# An antibody Fv against a small CPxCG-related zinc finger protein

The starting design is an antibody Fv whose heavy and light chains sit across the strands and neighbouring loops of its target, a small CPxCG-related zinc finger protein.

Target sequence: MNDCDECRDIVQGQAGAQGHARLISLGDVRSLAVVKGRARQEAFVCSTCAAEWDYIHATRGERAGWFRQ

Starting design: VH: EVQLVQSGAEVKKPGASVKVSCKASGYTFTDRLTHWVRQAPGQGLEWIGGIQIDENFAFYRRKFQGRVTMTADTSTSTVYMELSSLRSEDTAVYYCARSESIRSPFAYWGQGTLVTVSS VL: DVQVTQSPSSLSASVGDRVTITCRSSESVIGLLGTNILSWYLHKPGKAPQLLIYEASNRLSGVPDRFSGSGSGTDFTLTISSLQPEDFATYYCQQYLSFPYTFGQGTKVEIK

Modelled complex:
Amino acid sequence: MNDCDECRDIVQGQAGAQGHARLISLGDVRSLAVVKGRARQEAFVCSTCAAEWDYIHATRGERAGWFRQ
Amino acid sequence: EVQLVQSGAEVKKPGASVKVSCKASGYTFTDRLTHWVRQAPGQGLEWIGGIQIDENFAFYRRKFQGRVTMTADTSTSTVYMELSSLRSEDTAVYYCARSESIRSPFAYWGQGTLVTVSS
Amino acid sequence: DVQVTQSPSSLSASVGDRVTITCRSSESVIGLLGTNILSWYLHKPGKAPQLLIYEASNRLSGVPDRFSGSGSGTDFTLTISSLQPEDFATYYCQQYLSFPYTFGQGTKVEIK
Repeated sequence: MNDCDECRDIVQGQAGAQGHARLISLGDVRSLAVVKGRARQEAFVCSTCAAEWDYIHATRGERAGWFRQ
Repeated sequence: EVQLVQSGAEVKKPGASVKVSCKASGYTFTDRLTHWVRQAPGQGLEWIGGIQIDENFAFYRRKFQGRVTMTADTSTSTVYMELSSLRSEDTAVYYCARSESIRSPFAYWGQGTLVTVSS
Repeated sequence: DVQVTQSPSSLSASVGDRVTITCRSSESVIGLLGTNILSWYLHKPGKAPQLLIYEASNRLSGVPDRFSGSGSGTDFTLTISSLQPEDFATYYCQQYLSFPYTFGQGTKVEIK
């Protein structure tokens, strides 16, 4: 992996964990299919190292926080 | 209804640049992404990159990094792709395509623009 | 990069035949919320590609029901249950989970 130090420092899978300033939001991930009950998923890309990240805004916490794509 | 209309065919010499436009019309949601895909003669489809219009942020396949620039003009609902330092292997039909969001399929396509690079 | 490989590269079939095209990705294309981020397109010369199937198995509105997609993870199939003359085309699968987005090399379907 060629992740930058700031990406390497992201705590994955923990709701409310901090990202970093060079993560650029690509907006919410939306499906053309109707999917009820799916947590809000926001996609990001790091402007330094191009790593792709998702932040899951789950209310239940089981799949919440940052996830490396 | 989204409709994508591209600029006309281009003939270029090696070393030149080309700028292809893609004008969107119809109702669209915010956060739309425009992608560019090409097909060289006898080859399959190749994704070049895309642009997130609201953030004016472009992302490129590595092989094109340094030669391609994607920009948007929101006042005319037009996205541009400029490819520089052209060579014969850049001869292809270039398509713009739109997705509703990141990780969404390409549901809307422009008609394609033939770019021919020859001496 | 996630590579996507189709099989076969070309085939010939008669009107009414069942046609199966396979697509294999070098890595799983299952997204974080459990869906397969893989699509199928139809492409005819002189026309734009046309989306047929998204998320491996969902038919886009307006696509005839003879087209179906199946599979999960790394192995996917497009099936045309009863080939029609207008189905002569090249078919592409595409992963759109991670950059760079990649297409299979294509499968040319010829009608005899």

Numbering runs sequentially along each chain, without an antibody scheme. Heavy CDR-H3 lies along target residues Leu26 to Leu32 and forms a salt bridge to target Asp54, while CDR-H2 covers target Ile24, Leu26 and Val45. The light chain meets the target's Ser31 to Ala33 stretch and its surface around Glu52, Ile56 and Phe67. All structures and outcomes here are computed, and none has been confirmed by experiment.

## Around the target's Arg30 loop

Round 1 makes two replacements, heavy Gln52→Val and heavy Glu100→Tyr. The glutamine rests on target Leu26, and the glutamate's backbone hydrogen-bonds to target Arg30. In the computational screen, the pair is predicted to leave binding about the same. The valine only grazes target Ser25 and Leu26, and the tyrosine packs against target Arg30 without the hydrogen bond. Gains and losses may cancel. The start remains the working design, the best so far, on which each round builds.

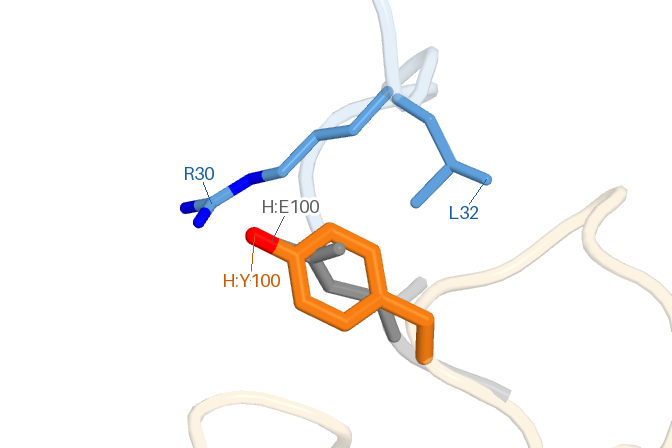
Heavy Glu100→Tyr beside target Arg30 and Leu32, with the old side chain gray, the new one orange and target residues blue. In every panel, a dashed line is a polar contact in that particular model; only those that persist from model to model count as bonds in the text.

Round 2 tries heavy Asp31→Ser and heavy Pro105→Ala. The aspartate just reaches target Arg30, and the proline lies against target Leu32. With these replacements, the modelled interaction is essentially undisturbed, and neither is kept. The serine has no stable contact, the alanine hardly reaches target Leu32, and heavy Ser104 loses its hydrogen bond to the target Arg30 backbone. These contacts appear dispensable.

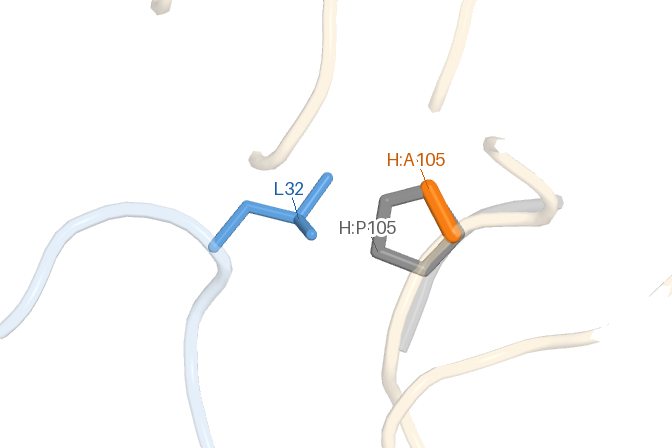
Heavy Pro105→Ala beside target Leu32.

Round 3 introduces heavy Thr34→Met and heavy Ala107→Leu, where neither old residue has a steady target contact. The predicted outcome is a gain of affinity, and both enter the working design. The new residues make no steady contact either, so contacts do not explain the result. Larger hydrophobic side chains might support the binding loops from within the antibody.

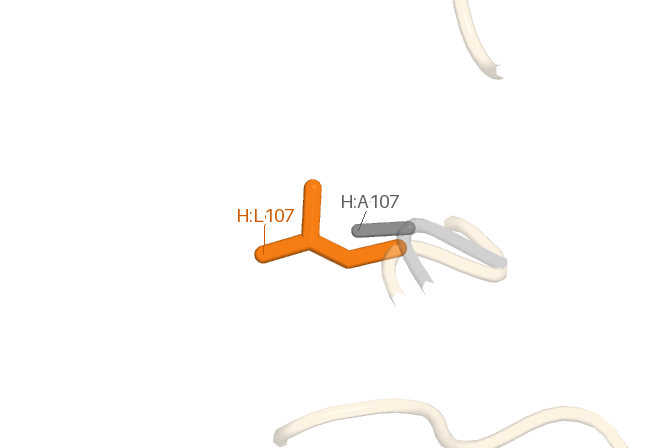
Heavy Ala107→Leu, with no target residue near enough to be drawn.

Round 4 combines heavy Asp31→Ser with light Tyr54→Phe. The aspartate grazes target Arg30, while the tyrosine, a framework residue, covers target Leu32 and Ala33 and hydrogen-bonds to the latter's backbone. With this pair, the binder is expected to grip about as well as before, and the working design stands. Phenylalanine keeps the packing but loses the bond, and heavy Phe57 gains contact with target Ser47. The ring probably matters more than its hydroxyl.

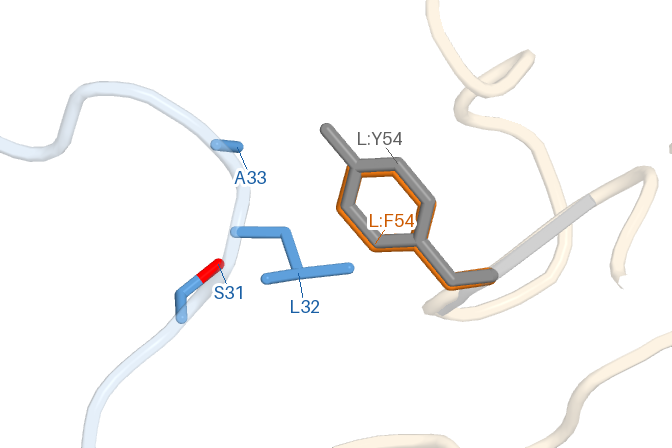
Light Tyr54→Phe beside target Ser31, Leu32 and Ala33.

Round 5 makes heavy Ser101→Asp and light Asn58→Tyr. The serine sits against target Arg30 and bonds to its backbone, and the asparagine brushes target Ala33. This variant is predicted to bind far worse and is dropped. The aspartate keeps the bond but packs against target Val29, and the tyrosine rests on target Ala33. Heavy Glu100 loses its backbone bond, and heavy Ile102 loses target Val29. A charge at heavy position 101 may unsettle CDR-H3, although the light replacement could contribute.

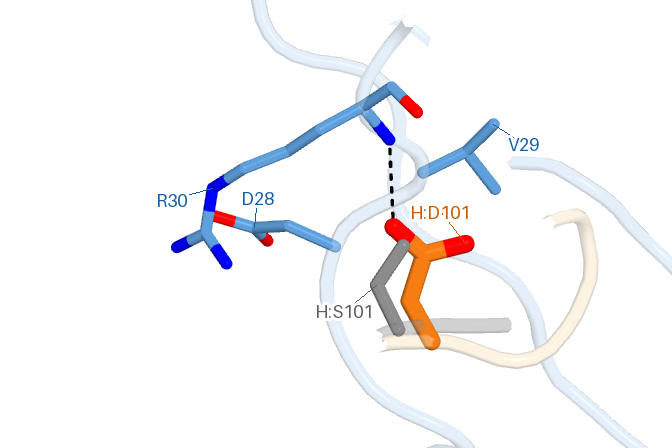
Heavy Ser101→Asp beside target Asp28, Val29 and Arg30.

## The target's acidic strand at Glu52 and Asp54

Round 6 tests light Glu55→Gln and light Phe99→Arg. The glutamate hydrogen-bonds to target Ser31. The phenylalanine touches target Leu26 and Glu52, bonding to the latter through its own backbone. The pair undermines the modelled interaction and is set aside. Glutamine preserves the bond to target Ser31, while arginine forms a salt bridge with target Glu52 but gives up the leucine contact and the backbone bond. An added ion pair seems poor compensation for aromatic packing here.

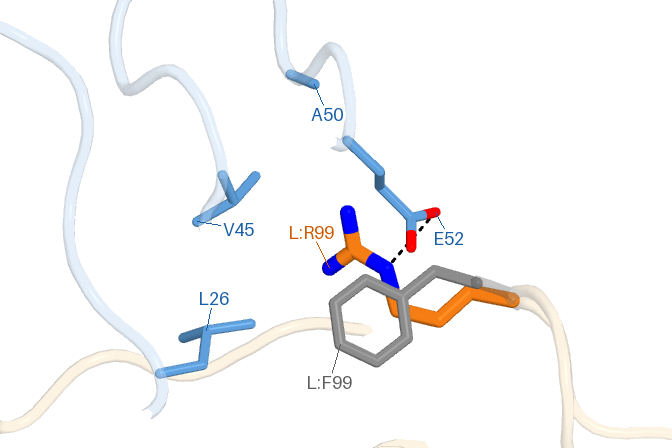
Light Phe99→Arg among target Leu26, Val45, Ala50 and Glu52.

Round 7 makes heavy Arg32→Glu and heavy Arg103→Thr. The first arginine lies near the like charge of target Arg30, and the second touches target Val29 and forms the salt bridge with target Asp54. In the screen, the pair is predicted to weaken binding greatly, and it is discarded. The variant cannot be placed on the target with confidence, so its contacts are unknown. Loss of the salt bridge is a plausible cause, but neither replacement is tested alone.

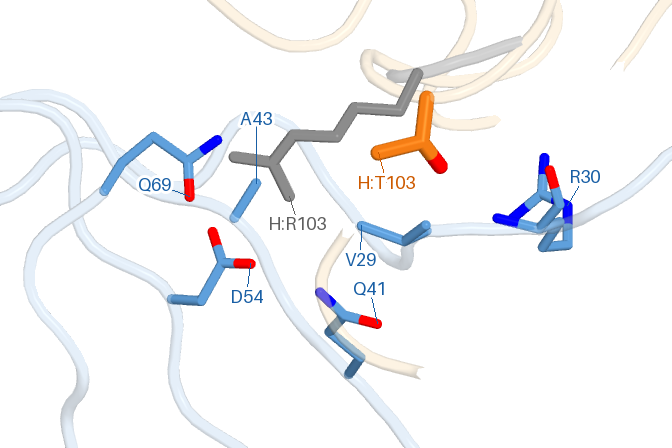
Heavy Arg103→Thr, with the variant laid onto the earlier design's pose, among target Val29, Arg30, Gln41, Ala43, Asp54 and Gln69.

## The heavy loops along target Ile24 to Leu32

Round 8 brings heavy Glu55→Tyr and heavy Ile102→Pro. The glutamate rests on target Ile24, and the isoleucine on target Leu26, Val29 and Ala43. The predicted outcome is higher affinity, and both join the working design. Proline keeps the isoleucine's partners and adds target Gly27 and Asp28, whereas the tyrosine only skims target Ser25. Heavy Ser101 also gains target Val29, and light Phe99 gains target Val45. Proline restricts the backbone and may hold CDR-H3 in a shape that fits this stretch.

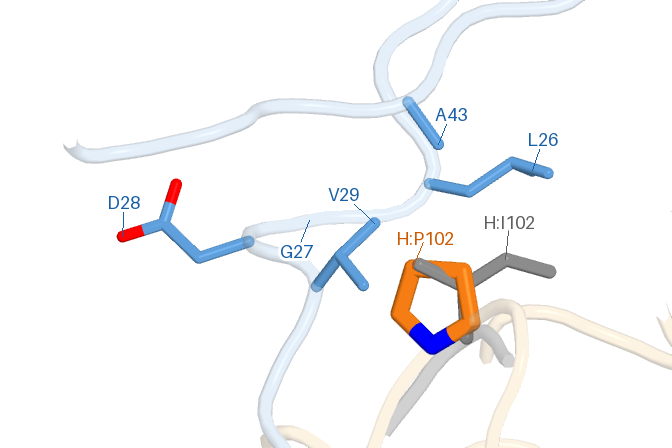
Heavy Ile102→Pro against target Leu26, Gly27, Asp28, Val29 and Ala43.

Round 9 tries heavy Phe57→Met and heavy Pro105→Phe. The old phenylalanine covers target Ile24, Leu26 and Val45, and the proline meets target Leu32. With these replacements, the binder is expected to grip less well, so neither stays. Methionine trades target Leu26 for Ser47, and the new phenylalanine still touches target Leu32. The cost could come from losing a flat ring on the hydrophobic patch or from adding bulk at heavy position 105.

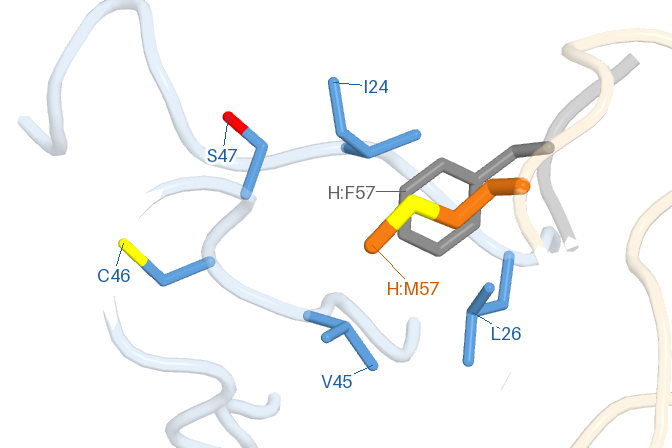
Heavy Phe57→Met beside target Ile24, Leu26, Val45, Cys46 and Ser47.

Round 10 pairs heavy Glu100→Trp with heavy Pro105→Tyr. The old residues supply a backbone bond to target Arg30 and packing against target Leu32, respectively. This variant is predicted to bind worse and is dropped. Tryptophan spreads over target Arg30 to Leu32, and tyrosine bonds to that leucine's backbone, but heavy Phe57 loses target Leu26 and light Leu97 loses target Gln69. Large rings may shift the fit elsewhere. Rounds 9 and 10 share an aromatic residue at heavy position 105, which makes that site a suspect.

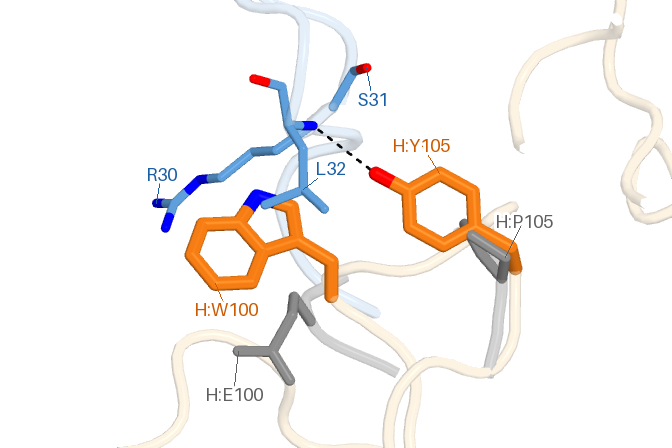
Heavy Glu100→Trp and Pro105→Tyr beside target Arg30, Ser31 and Leu32.

Round 11 makes heavy Tyr55→Phe and heavy Ser101→Lys. The tyrosine skims target Ser25, while the serine touches target Val29 and Arg30 and bonds to the arginine's backbone. The screen predicts much weaker binding, and the working design stands. Phenylalanine reaches target Ile24. Lysine loses the serine's bond and brings positive charge close to target Arg30, and heavy Glu100 again loses its backbone bond. Since both charges at heavy position 101 accompany large losses, the site probably suits a small, neutral residue.

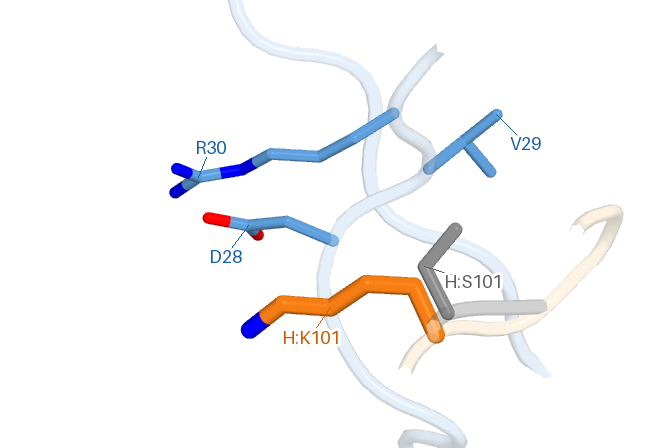
Heavy Ser101→Lys beside target Asp28, Val29 and Arg30.

Round 12 combines heavy Tyr55→Phe with heavy Pro102→Ile. The tyrosine lightly touches target Ser25, and the proline fits against target Leu26 to Val29 and Ala43. The modelled interaction is weakened by this pair, which is not kept. Phenylalanine settles on target Ser25, but isoleucine loses target Gly27 and Asp28, and the neighbouring contacts gained in round 8 disappear. This supports a role for proline, though heavy position 55 changes in both rounds.

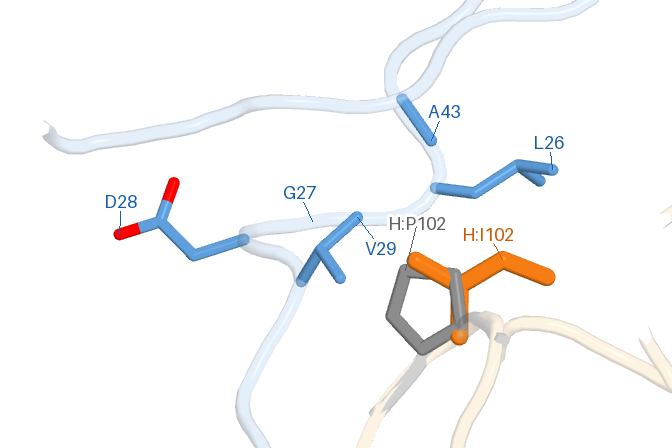
Heavy Pro102→Ile against target Leu26, Gly27, Asp28, Val29 and Ala43.

## Where the light loops meet CDR-H3

Round 13 introduces light Ile37→Tyr and light Ser98→Arg. The isoleucine has no stable target contact, and the serine grazes target Glu52 and Gln69. The predicted outcome is a gain of affinity, and both enter the working design. Tyrosine just reaches target Val29 and Gln41, and arginine touches the serine's partners just as lightly. These contacts do not explain the gain. Longer-range attraction to target Glu52 or better loop support may contribute.

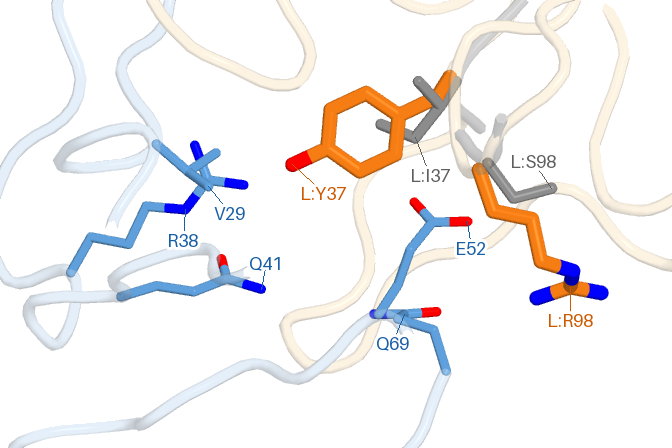
Light Ser98→Arg and Ile37→Tyr with target Val29, Arg38, Gln41, Glu52 and Gln69.

Round 14 tests heavy Pro102→Tyr and light Arg98→Met. The proline lies against target Leu26 to Val29 and Ala43, and the arginine brushes target Glu52 and Gln69. With this pair, the binder is expected to grip far worse, and neither replacement stays. Tyrosine gains a hydrogen bond to target Glu52 but loses target Gly27 to Val29, while methionine rests on target Gln69. The new bond probably cannot replace proline's close fit, though the lost charge may also matter.

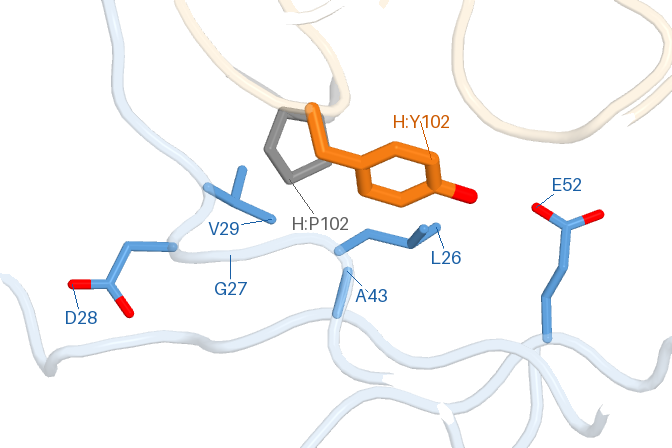
Heavy Pro102→Tyr among target Leu26, Gly27, Asp28, Val29, Ala43 and Glu52.

Round 15 pairs heavy Pro102→Tyr with heavy Leu107→Met. The proline has the same partners as before, and the leucine now grazes target Leu32. This variant is predicted to bind far worse and is dropped. Tyrosine makes the same exchange of contacts, and methionine packs against target Leu32. Because light Arg98 is retained here, the shared tyrosine is the likeliest cause of both losses.

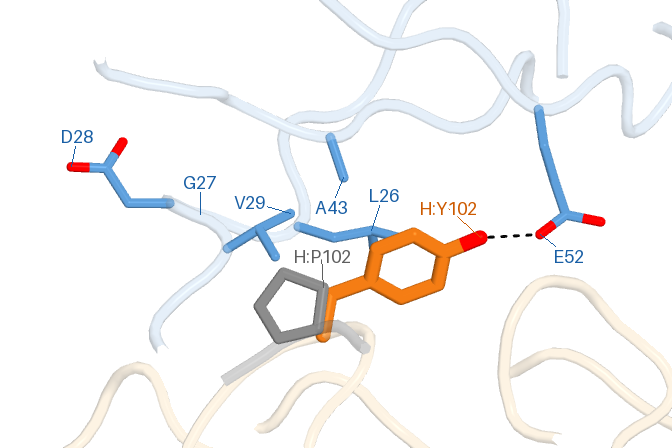
Heavy Pro102→Tyr in this variant, beside target Leu26, Gly27, Asp28, Val29, Ala43 and Glu52.

## The whole interface

The best design overall is the working design from round 13, predicted to bind far better than the start. It carries heavy Thr34→Met, Glu55→Tyr, Ile102→Pro and Ala107→Leu, together with light Ile37→Tyr and Ser98→Arg.

Final design: VH: EVQLVQSGAEVKKPGASVKVSCKASGYTFTDRLMHWVRQAPGQGLEWIGGIQIDYNFAFYRRKFQGRVTMTADTSTSTVYMELSSLRSEDTAVYYCARSESPRSPFLYWGQGTLVTVSS VL: DVQVTQSPSSLSASVGDRVTITCRSSESVIGLLGTNYLSWYLHKPGKAPQLLIYEASNRLSGVPDRFSGSGSGTDFTLTISSLQPEDFATYYCQQYLRFPYTFGQGTKVEIK

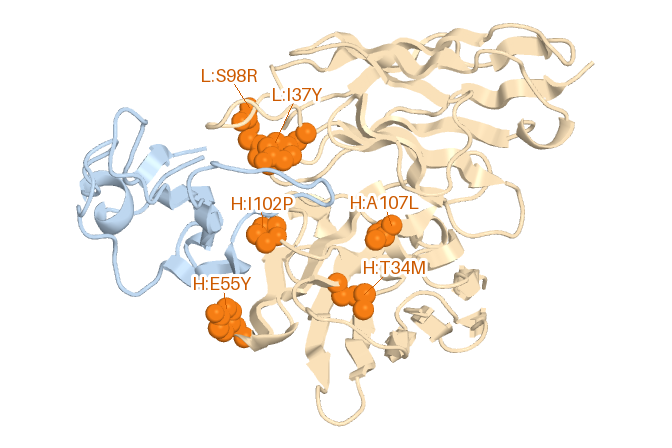
The final complex, with the target pale blue, the binder pale orange and side chains that differ from the start as orange spheres.

Because replacements come in pairs, preferences at single positions remain inferences. The predictions favor a CDR-H3 that follows the target's Leu26 to Arg30 stretch closely, with a small, neutral hydrogen-bonding residue at heavy 101, proline at heavy 102, and arginine at heavy 103 facing target Asp54. Around it, they favor aromatic rings at heavy 57 and light 99 on the hydrophobic patch around target Val45, and they accept tyrosine or phenylalanine at light 54. Larger hydrophobic residues at heavy 34 and 107, and light Tyr37 with Arg98, are favored as pairs despite little direct contact.

The predictions argue against either charge at heavy 101, bulky aromatic rings at heavy 102 or 105, and giving up the ring at light 99 for a salt bridge.